Researcher: This site on the Apple domain of human plasma kallikrein mixes aromatic rings and methionines with charged side chains. How does a binder cover the greasy parts while satisfying the polar groups among them?

The target sequence is: CLTQLYENAFFRGGDVASMYTPNAQYCQMRCTFHPRCLLFSFLPASSINDMEKRFGCFLKDSVTGTLPKVHRTGAVSGHSLKQC

The starting minibinder, 83 residues long, is: HRLAREAIRLYEQDPRSPLVLLRVFDIANEVLSPKEQREAAEASNEQFLRESTEPASPAEKMALFMRIFGRHLVRALRRRLAQ

Backbone model:
Amino acid sequence: CLTQLYENAFFRGGDVASMYTPNAQYCQMRCTFHPRCLLFSFLPASSINDMEKRFGCFLKDSVTGTLPKVHRTGAVSGHSLKQC
Amino acid sequence: HRLAREAIRLYEQDPRSPLVLLRVFDIANEVLSPKEQREAAEASNEQFLRESTEPASPAEKMALFMRIFGRHLVRALRRRLAQ
Repeated sequence: CLTQLYENAFFRGGDVASMYTPNAQYCQMRCTFHPRCLLFSFLPASSINDMEKRFGCFLKDSVTGTLPKVHRTGAVSGHSLKQC
Repeated sequence: HRLAREAIRLYEQDPRSPLVLLRVFDIANEVLSPKEQREAAEASNEQFLRESTEPASPAEKMALFMRIFGRHLVRALRRRLAQ
């Protein structure tokens, strides 16, 4: 069960959906219930100057189950909990 | 307006159902403006921080998250219909 969250990390690419969520746990829940989502990245209020992306939740797919993980201050990334 | 009424109707019948709440989330994402969605997300986060207590299991936390966000989204949908 891949419950760990990666702070200050953003998965590059693989976007299959985006939405606004209150926090990273909600974003993880949306990933878990999305049929194709395996990974997610979340941008809280403090992570970016672009008001449009605050509370942004980016759901991602990957054929290998991984994506490049880059540093992004304030972002939180993690895995789908479908297997839990 | 049809979708908003559908979401409210489903929510009122079973506001704790994960399937109902997921439908509400999808409708809200389609109907509400980006500003309304961000405001609901922010309000939901604030409420969760106030109401979250330890020790809650991951499933209990998820259920609380979904109920709180659903409540704020339905409130926004109701405001939209009242105008």

Modeller: We can compare each mutant with the incumbent, the best design so far. Every structure and every change in binding here is a prediction rather than a measurement.

Researcher: What does methionine 62 to phenylalanine do, in the binder's fourth helix?

Modeller: Predicted binding is about the same, so methionine stays. Either side chain rests against target Met29, though some contacts elsewhere drop out, including the salt bridge from binder Glu42 to target Arg54.

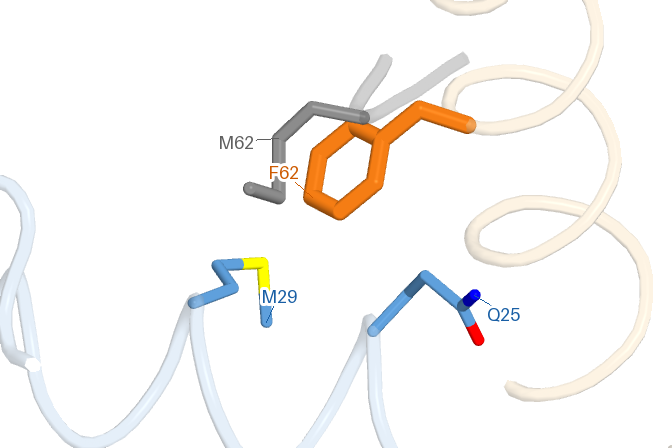
Methionine 62 to phenylalanine, with the old side chain gray, the new one orange, and target Gln25 and Met29 blue. Here and below, any dashes link polar atoms that lie close in one sampled model; some don't hold up in repeat predictions, and the text doesn't count them.

Researcher: And asparagine 45 to aspartate, in the third helix?

Modeller: The predicted effect is negative, and the edit is dropped. Asparagine lies against target Pro22, but the mutant cannot be placed reliably on the target, so its contacts offer no explanation.

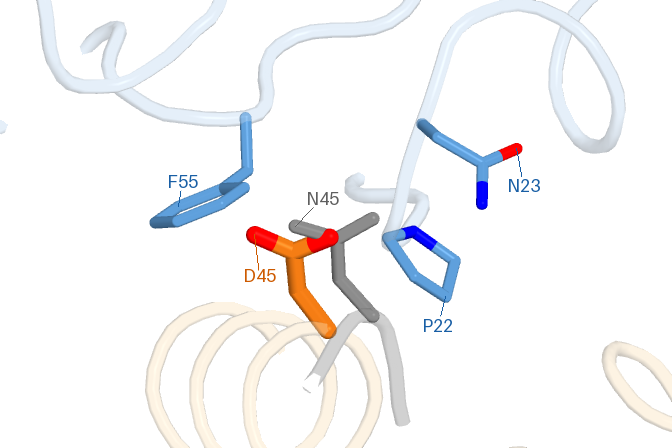
Asparagine 45 to aspartate, beside target Pro22, Asn23 and Phe55.

Researcher: What about phenylalanine 69 to histidine, in the fourth helix?

Modeller: This mutant is more likely to bind, by the model, and becomes the incumbent. Both rings touch target Pro22 and Tyr26. Histidine is smaller and more polar, but the unchanged contacts leave the gain unexplained.

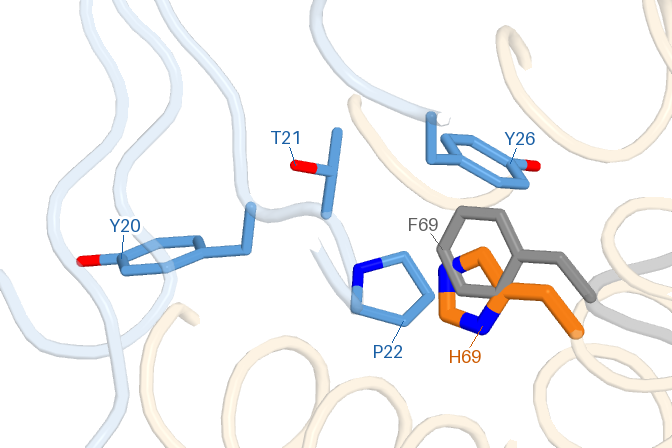
Phenylalanine 69 to histidine, near target Pro22 and Tyr26.

Researcher: Phenylalanine 25 to aspartate, in the second helix?

Modeller: That is predicted to strengthen binding greatly, and it is carried forward. Phenylalanine simply leans on target Tyr26. Aspartate keeps that contact, hydrogen-bonds to the tyrosine and forms a salt bridge with target Arg30. The likely benefit is that one carboxylate satisfies two polar neighbours. Elsewhere, binder Ala41 now reaches target Tyr20, and binder Met62 reaches target Tyr26.

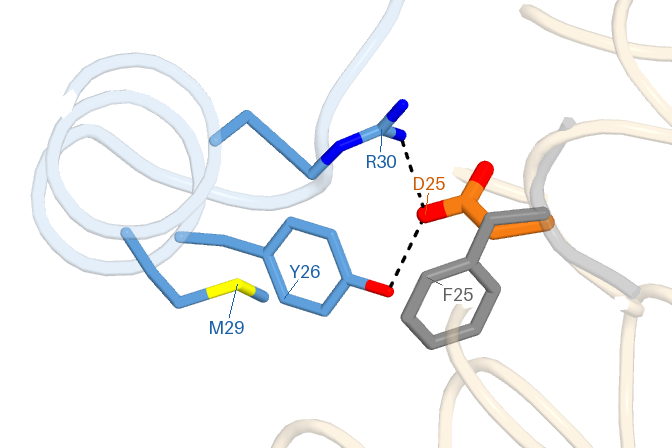
Phenylalanine 25 to aspartate, with target Tyr26, Met29 and Arg30.

Researcher: How does asparagine 45 to histidine fare?

Modeller: The predicted effect is neutral, so the incumbent stands. Asparagine now touches target Pro22 and Phe55. Histidine keeps both and adds a hydrogen bond to the proline's backbone, while binder Met62 loses target Tyr26.

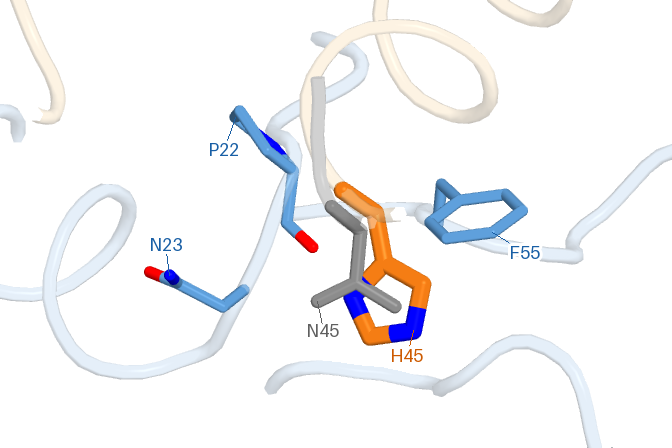
Asparagine 45 to histidine, beside target Pro22 and Phe55.

Researcher: And its neighbour, serine 44 to alanine?

Modeller: Binding is about as likely as before, by the model, and serine stays. Both residues meet target Pro22, suggesting the hydroxyl is dispensable. New hydrogen bonds appear elsewhere, but binder Arg38 also comes close to the similarly charged target Arg54.

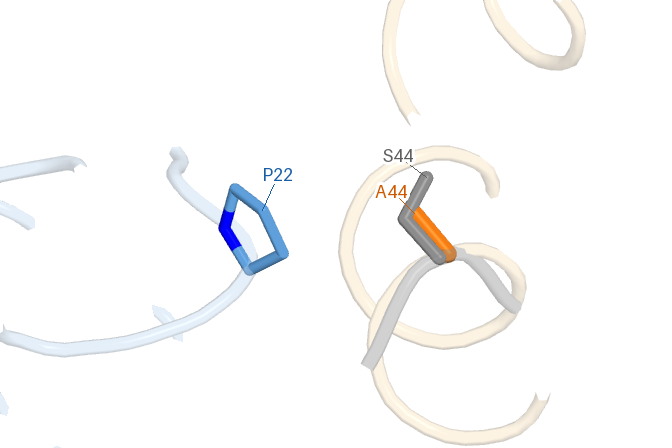
Serine 44 to alanine, next to target Pro22.

Researcher: What happens with methionine 62 to tyrosine?

Modeller: It is predicted to weaken binding sharply and is rejected. In this incumbent, methionine spans target Gln25, Tyr26 and Met29; tyrosine keeps only Met29. Contacts shift elsewhere too, with binder Leu22 losing target Met29. A flexible chain may fit this helical surface better than a rigid ring bearing a hydroxyl. Phenylalanine is tolerated in the starting design, however, so the cause could be the hydroxyl or the changed surroundings.

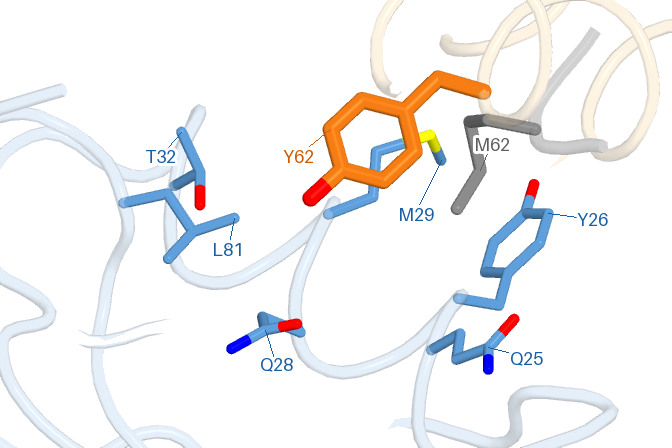
Methionine 62 to tyrosine, near target Gln25, Tyr26 and Met29.

Researcher: Asparagine 45 to serine?

Modeller: Predicted binding holds level, and asparagine remains. Serine preserves the contacts with target Pro22 and Phe55 and hydrogen-bonds to the proline's backbone. That bond may do little more than replace one to water.

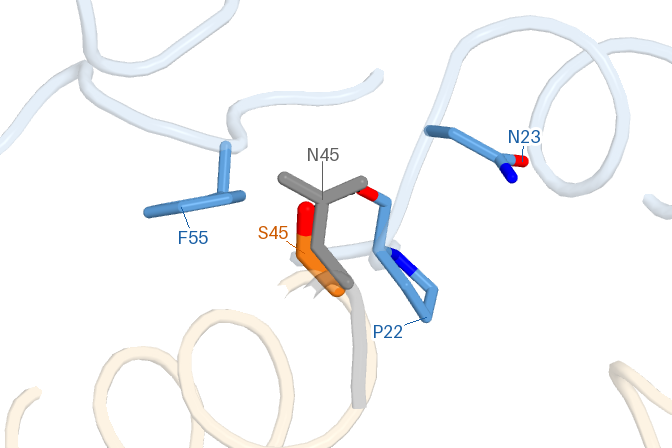
Asparagine 45 to serine, with target Pro22 and Phe55.

Researcher: What about phenylalanine 65 to leucine, in the fourth helix?

Modeller: The predicted effect is positive, making this the incumbent. Phenylalanine only grazes target Asn23, Gln25 and Tyr26, whereas leucine settles against Pro22 and Tyr26. The smaller, branched side chain probably fits more snugly. Binder Arg38 also gains a hydrogen bond to the backbone of target Glu52.

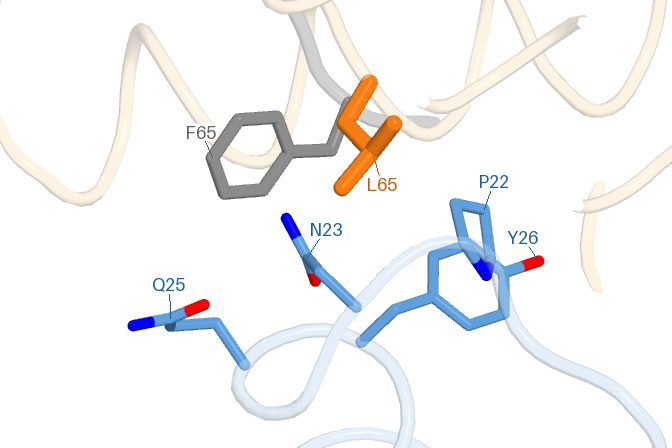
Phenylalanine 65 to leucine, among target Pro22, Asn23, Gln25 and Tyr26.

Researcher: And aspartate 25 to glutamate?

Modeller: The model finds no clear change in binding, so aspartate is kept. Glutamate makes the same contact and hydrogen bond with target Tyr26 and the same salt bridge with Arg30. The carboxylate seems to matter more than the length of its tether.

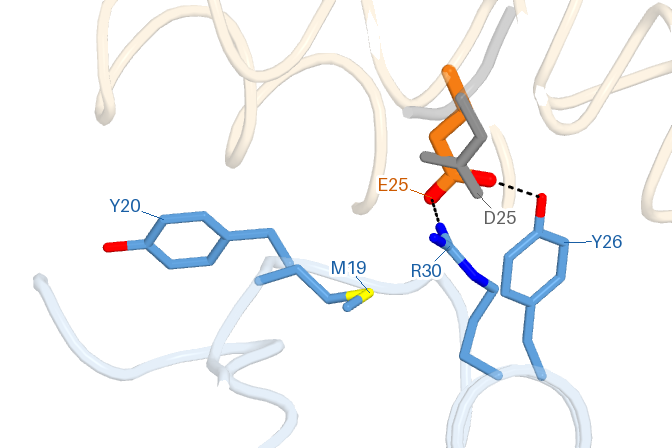
Aspartate 25 to glutamate, near target Tyr26 and Arg30.

Researcher: What does asparagine 45 to alanine do?

Modeller: It leaves predicted binding much as it is and is not adopted. Alanine retains target Pro22 but loses Phe55, and the hydrogen bond from binder Arg38 to target Glu52 disappears. Neither lost contact appears essential.

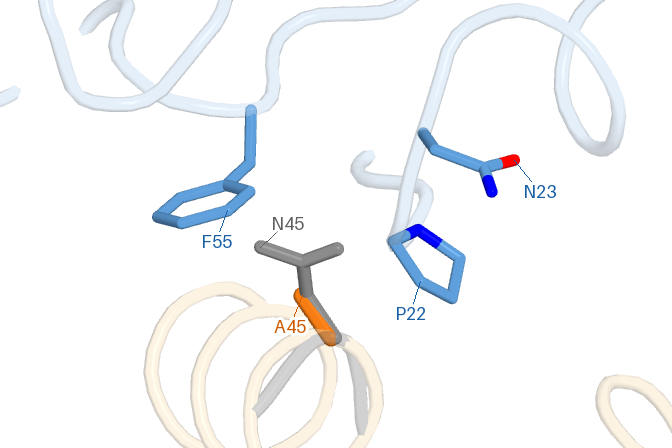
Asparagine 45 to alanine, beside target Pro22 and Phe55.

Researcher: Asparagine 45 to isoleucine?

Modeller: Again the predicted effect is neutral, and the incumbent stays. Isoleucine keeps target Pro22 and trades Phe55 for Asn23. Losses elsewhere include the salt bridge between binder Glu42 and target Arg54, which may therefore contribute little.

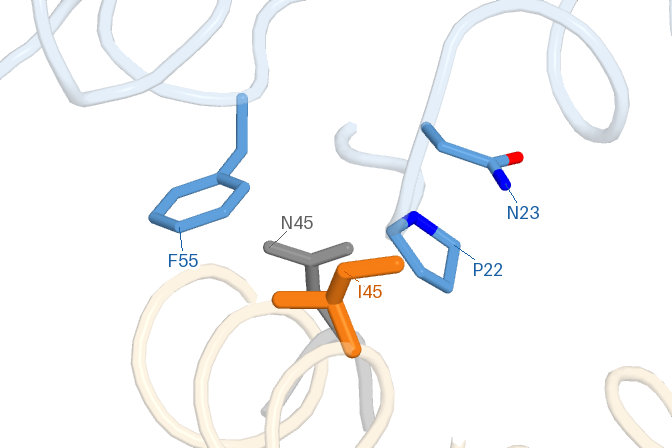
Asparagine 45 to isoleucine, with target Pro22, Asn23 and Phe55.

Researcher: How about histidine 69 to glycine?

Modeller: By the model, this mutant is far less likely to bind, so histidine is retained. Its ring covers target Pro22 and Tyr26, while glycine makes no lasting contact with the target. The lost packing is a plausible cause, and glycine's flexibility may also loosen the helix.

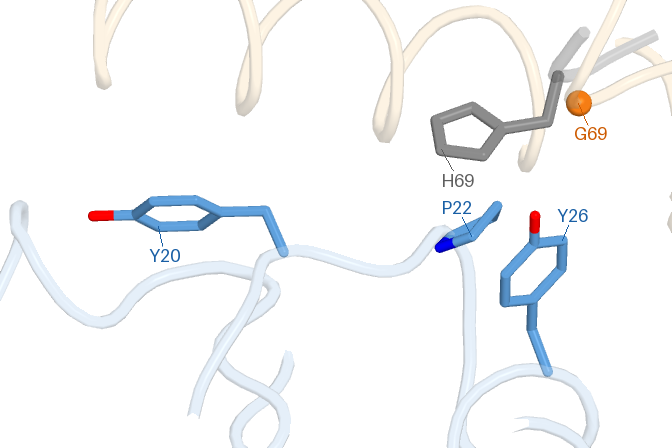
Histidine 69 to glycine, near target Tyr20, Pro22 and Tyr26.

Researcher: Glutamine 13 to asparagine, in the first helix?

Modeller: Predicted binding is essentially unchanged, and glutamine stays. Neither amide has a steady contact with the target, which probably explains the indifference.

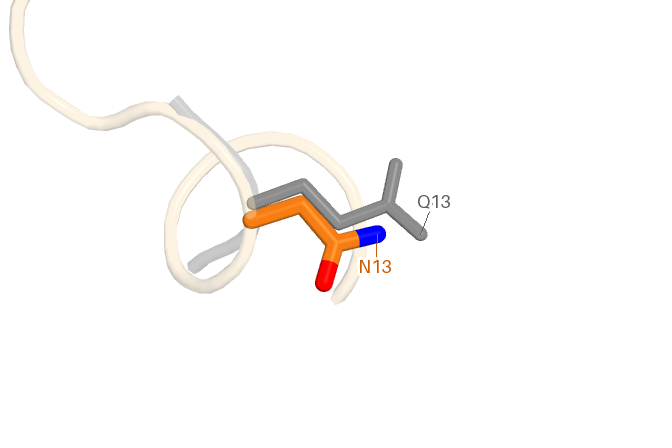
Glutamine 13 to asparagine, with no target residue close enough to be drawn.

Researcher: How does asparagine 45 to aspartate fare now that the incumbent carries Asp25, Leu65 and His69?

Modeller: Predicted binding is about the same, and asparagine stays. Aspartate keeps target Pro22 and Phe55, while binder Arg38 loses its hydrogen bond to target Tyr20 and touches target Arg54. The penalty in the starting design apparently depends on the surrounding residues.

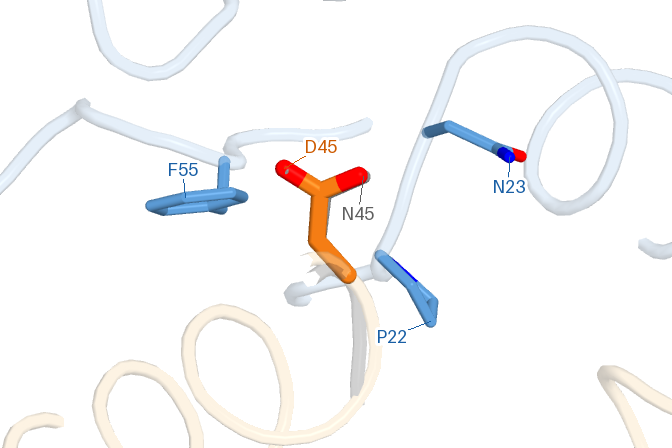
Asparagine 45 to aspartate, with target Pro22, Asn23 and Phe55.

Researcher: And histidine 69 to phenylalanine, restoring the starting residue?

Modeller: The predicted effect is about nil, so histidine remains. Both rings again lie against target Pro22 and Tyr26. Elsewhere, binder Arg38 moves against target Arg54, bringing two positive charges together. Histidine's earlier advantage does not recur alongside binder Asp25 and Leu65, and the contacts do not say why. Given the glycine result, filling this space seems more important than which ring fills it.

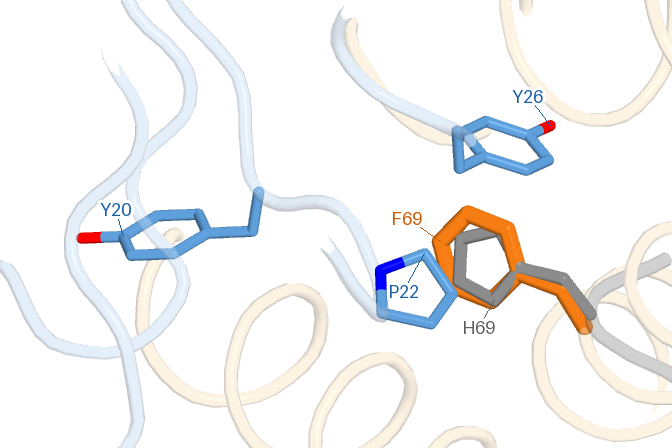
Histidine 69 to phenylalanine, beside target Tyr20, Pro22 and Tyr26.

Researcher: Which design is best overall?

Modeller: The one combining phenylalanine 25 to aspartate, phenylalanine 65 to leucine and phenylalanine 69 to histidine. It is far more likely to bind than the start, by the model, and its interface is predicted with confidence.

Its sequence is: HRLAREAIRLYEQDPRSPLVLLRVDDIANEVLSPKEQREAAEASNEQFLRESTEPASPAEKMALLMRIHGRHLVRALRRRLAQ

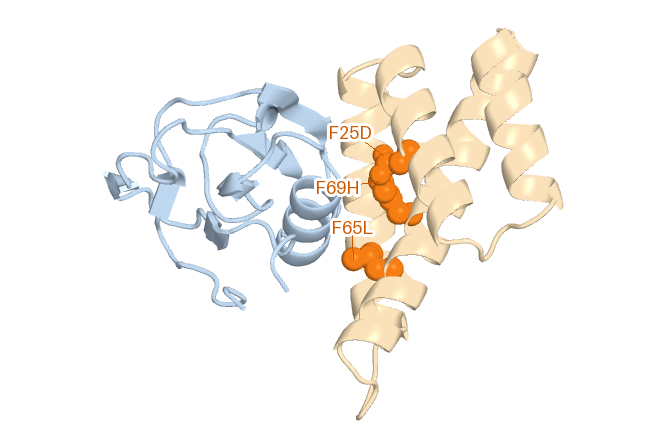
The whole complex, with the target pale blue, the binder pale orange, and side chains that differ from the start as orange spheres.

Researcher: What does this target want from a binder?

Modeller: The predictions favor a carboxylate at binder position 25 to engage target Tyr26 and Arg30. Over target Pro22 and Tyr26 they favor leucine at 65 and a ring at 69, with flexible methionine at 62 extending to target Met29. Around these, binder Leu22 covers target Met29 and Phe33, binder Asp26 pairs with target Arg30, and the third helix lies across target Tyr20 and Phe55. Positions 44 and 45 show no gain from the edits tried. The choices to avoid are glycine at 69, tyrosine at 62 and phenylalanine at 25 or 65, with aspartate at 45 a risk that depends on context.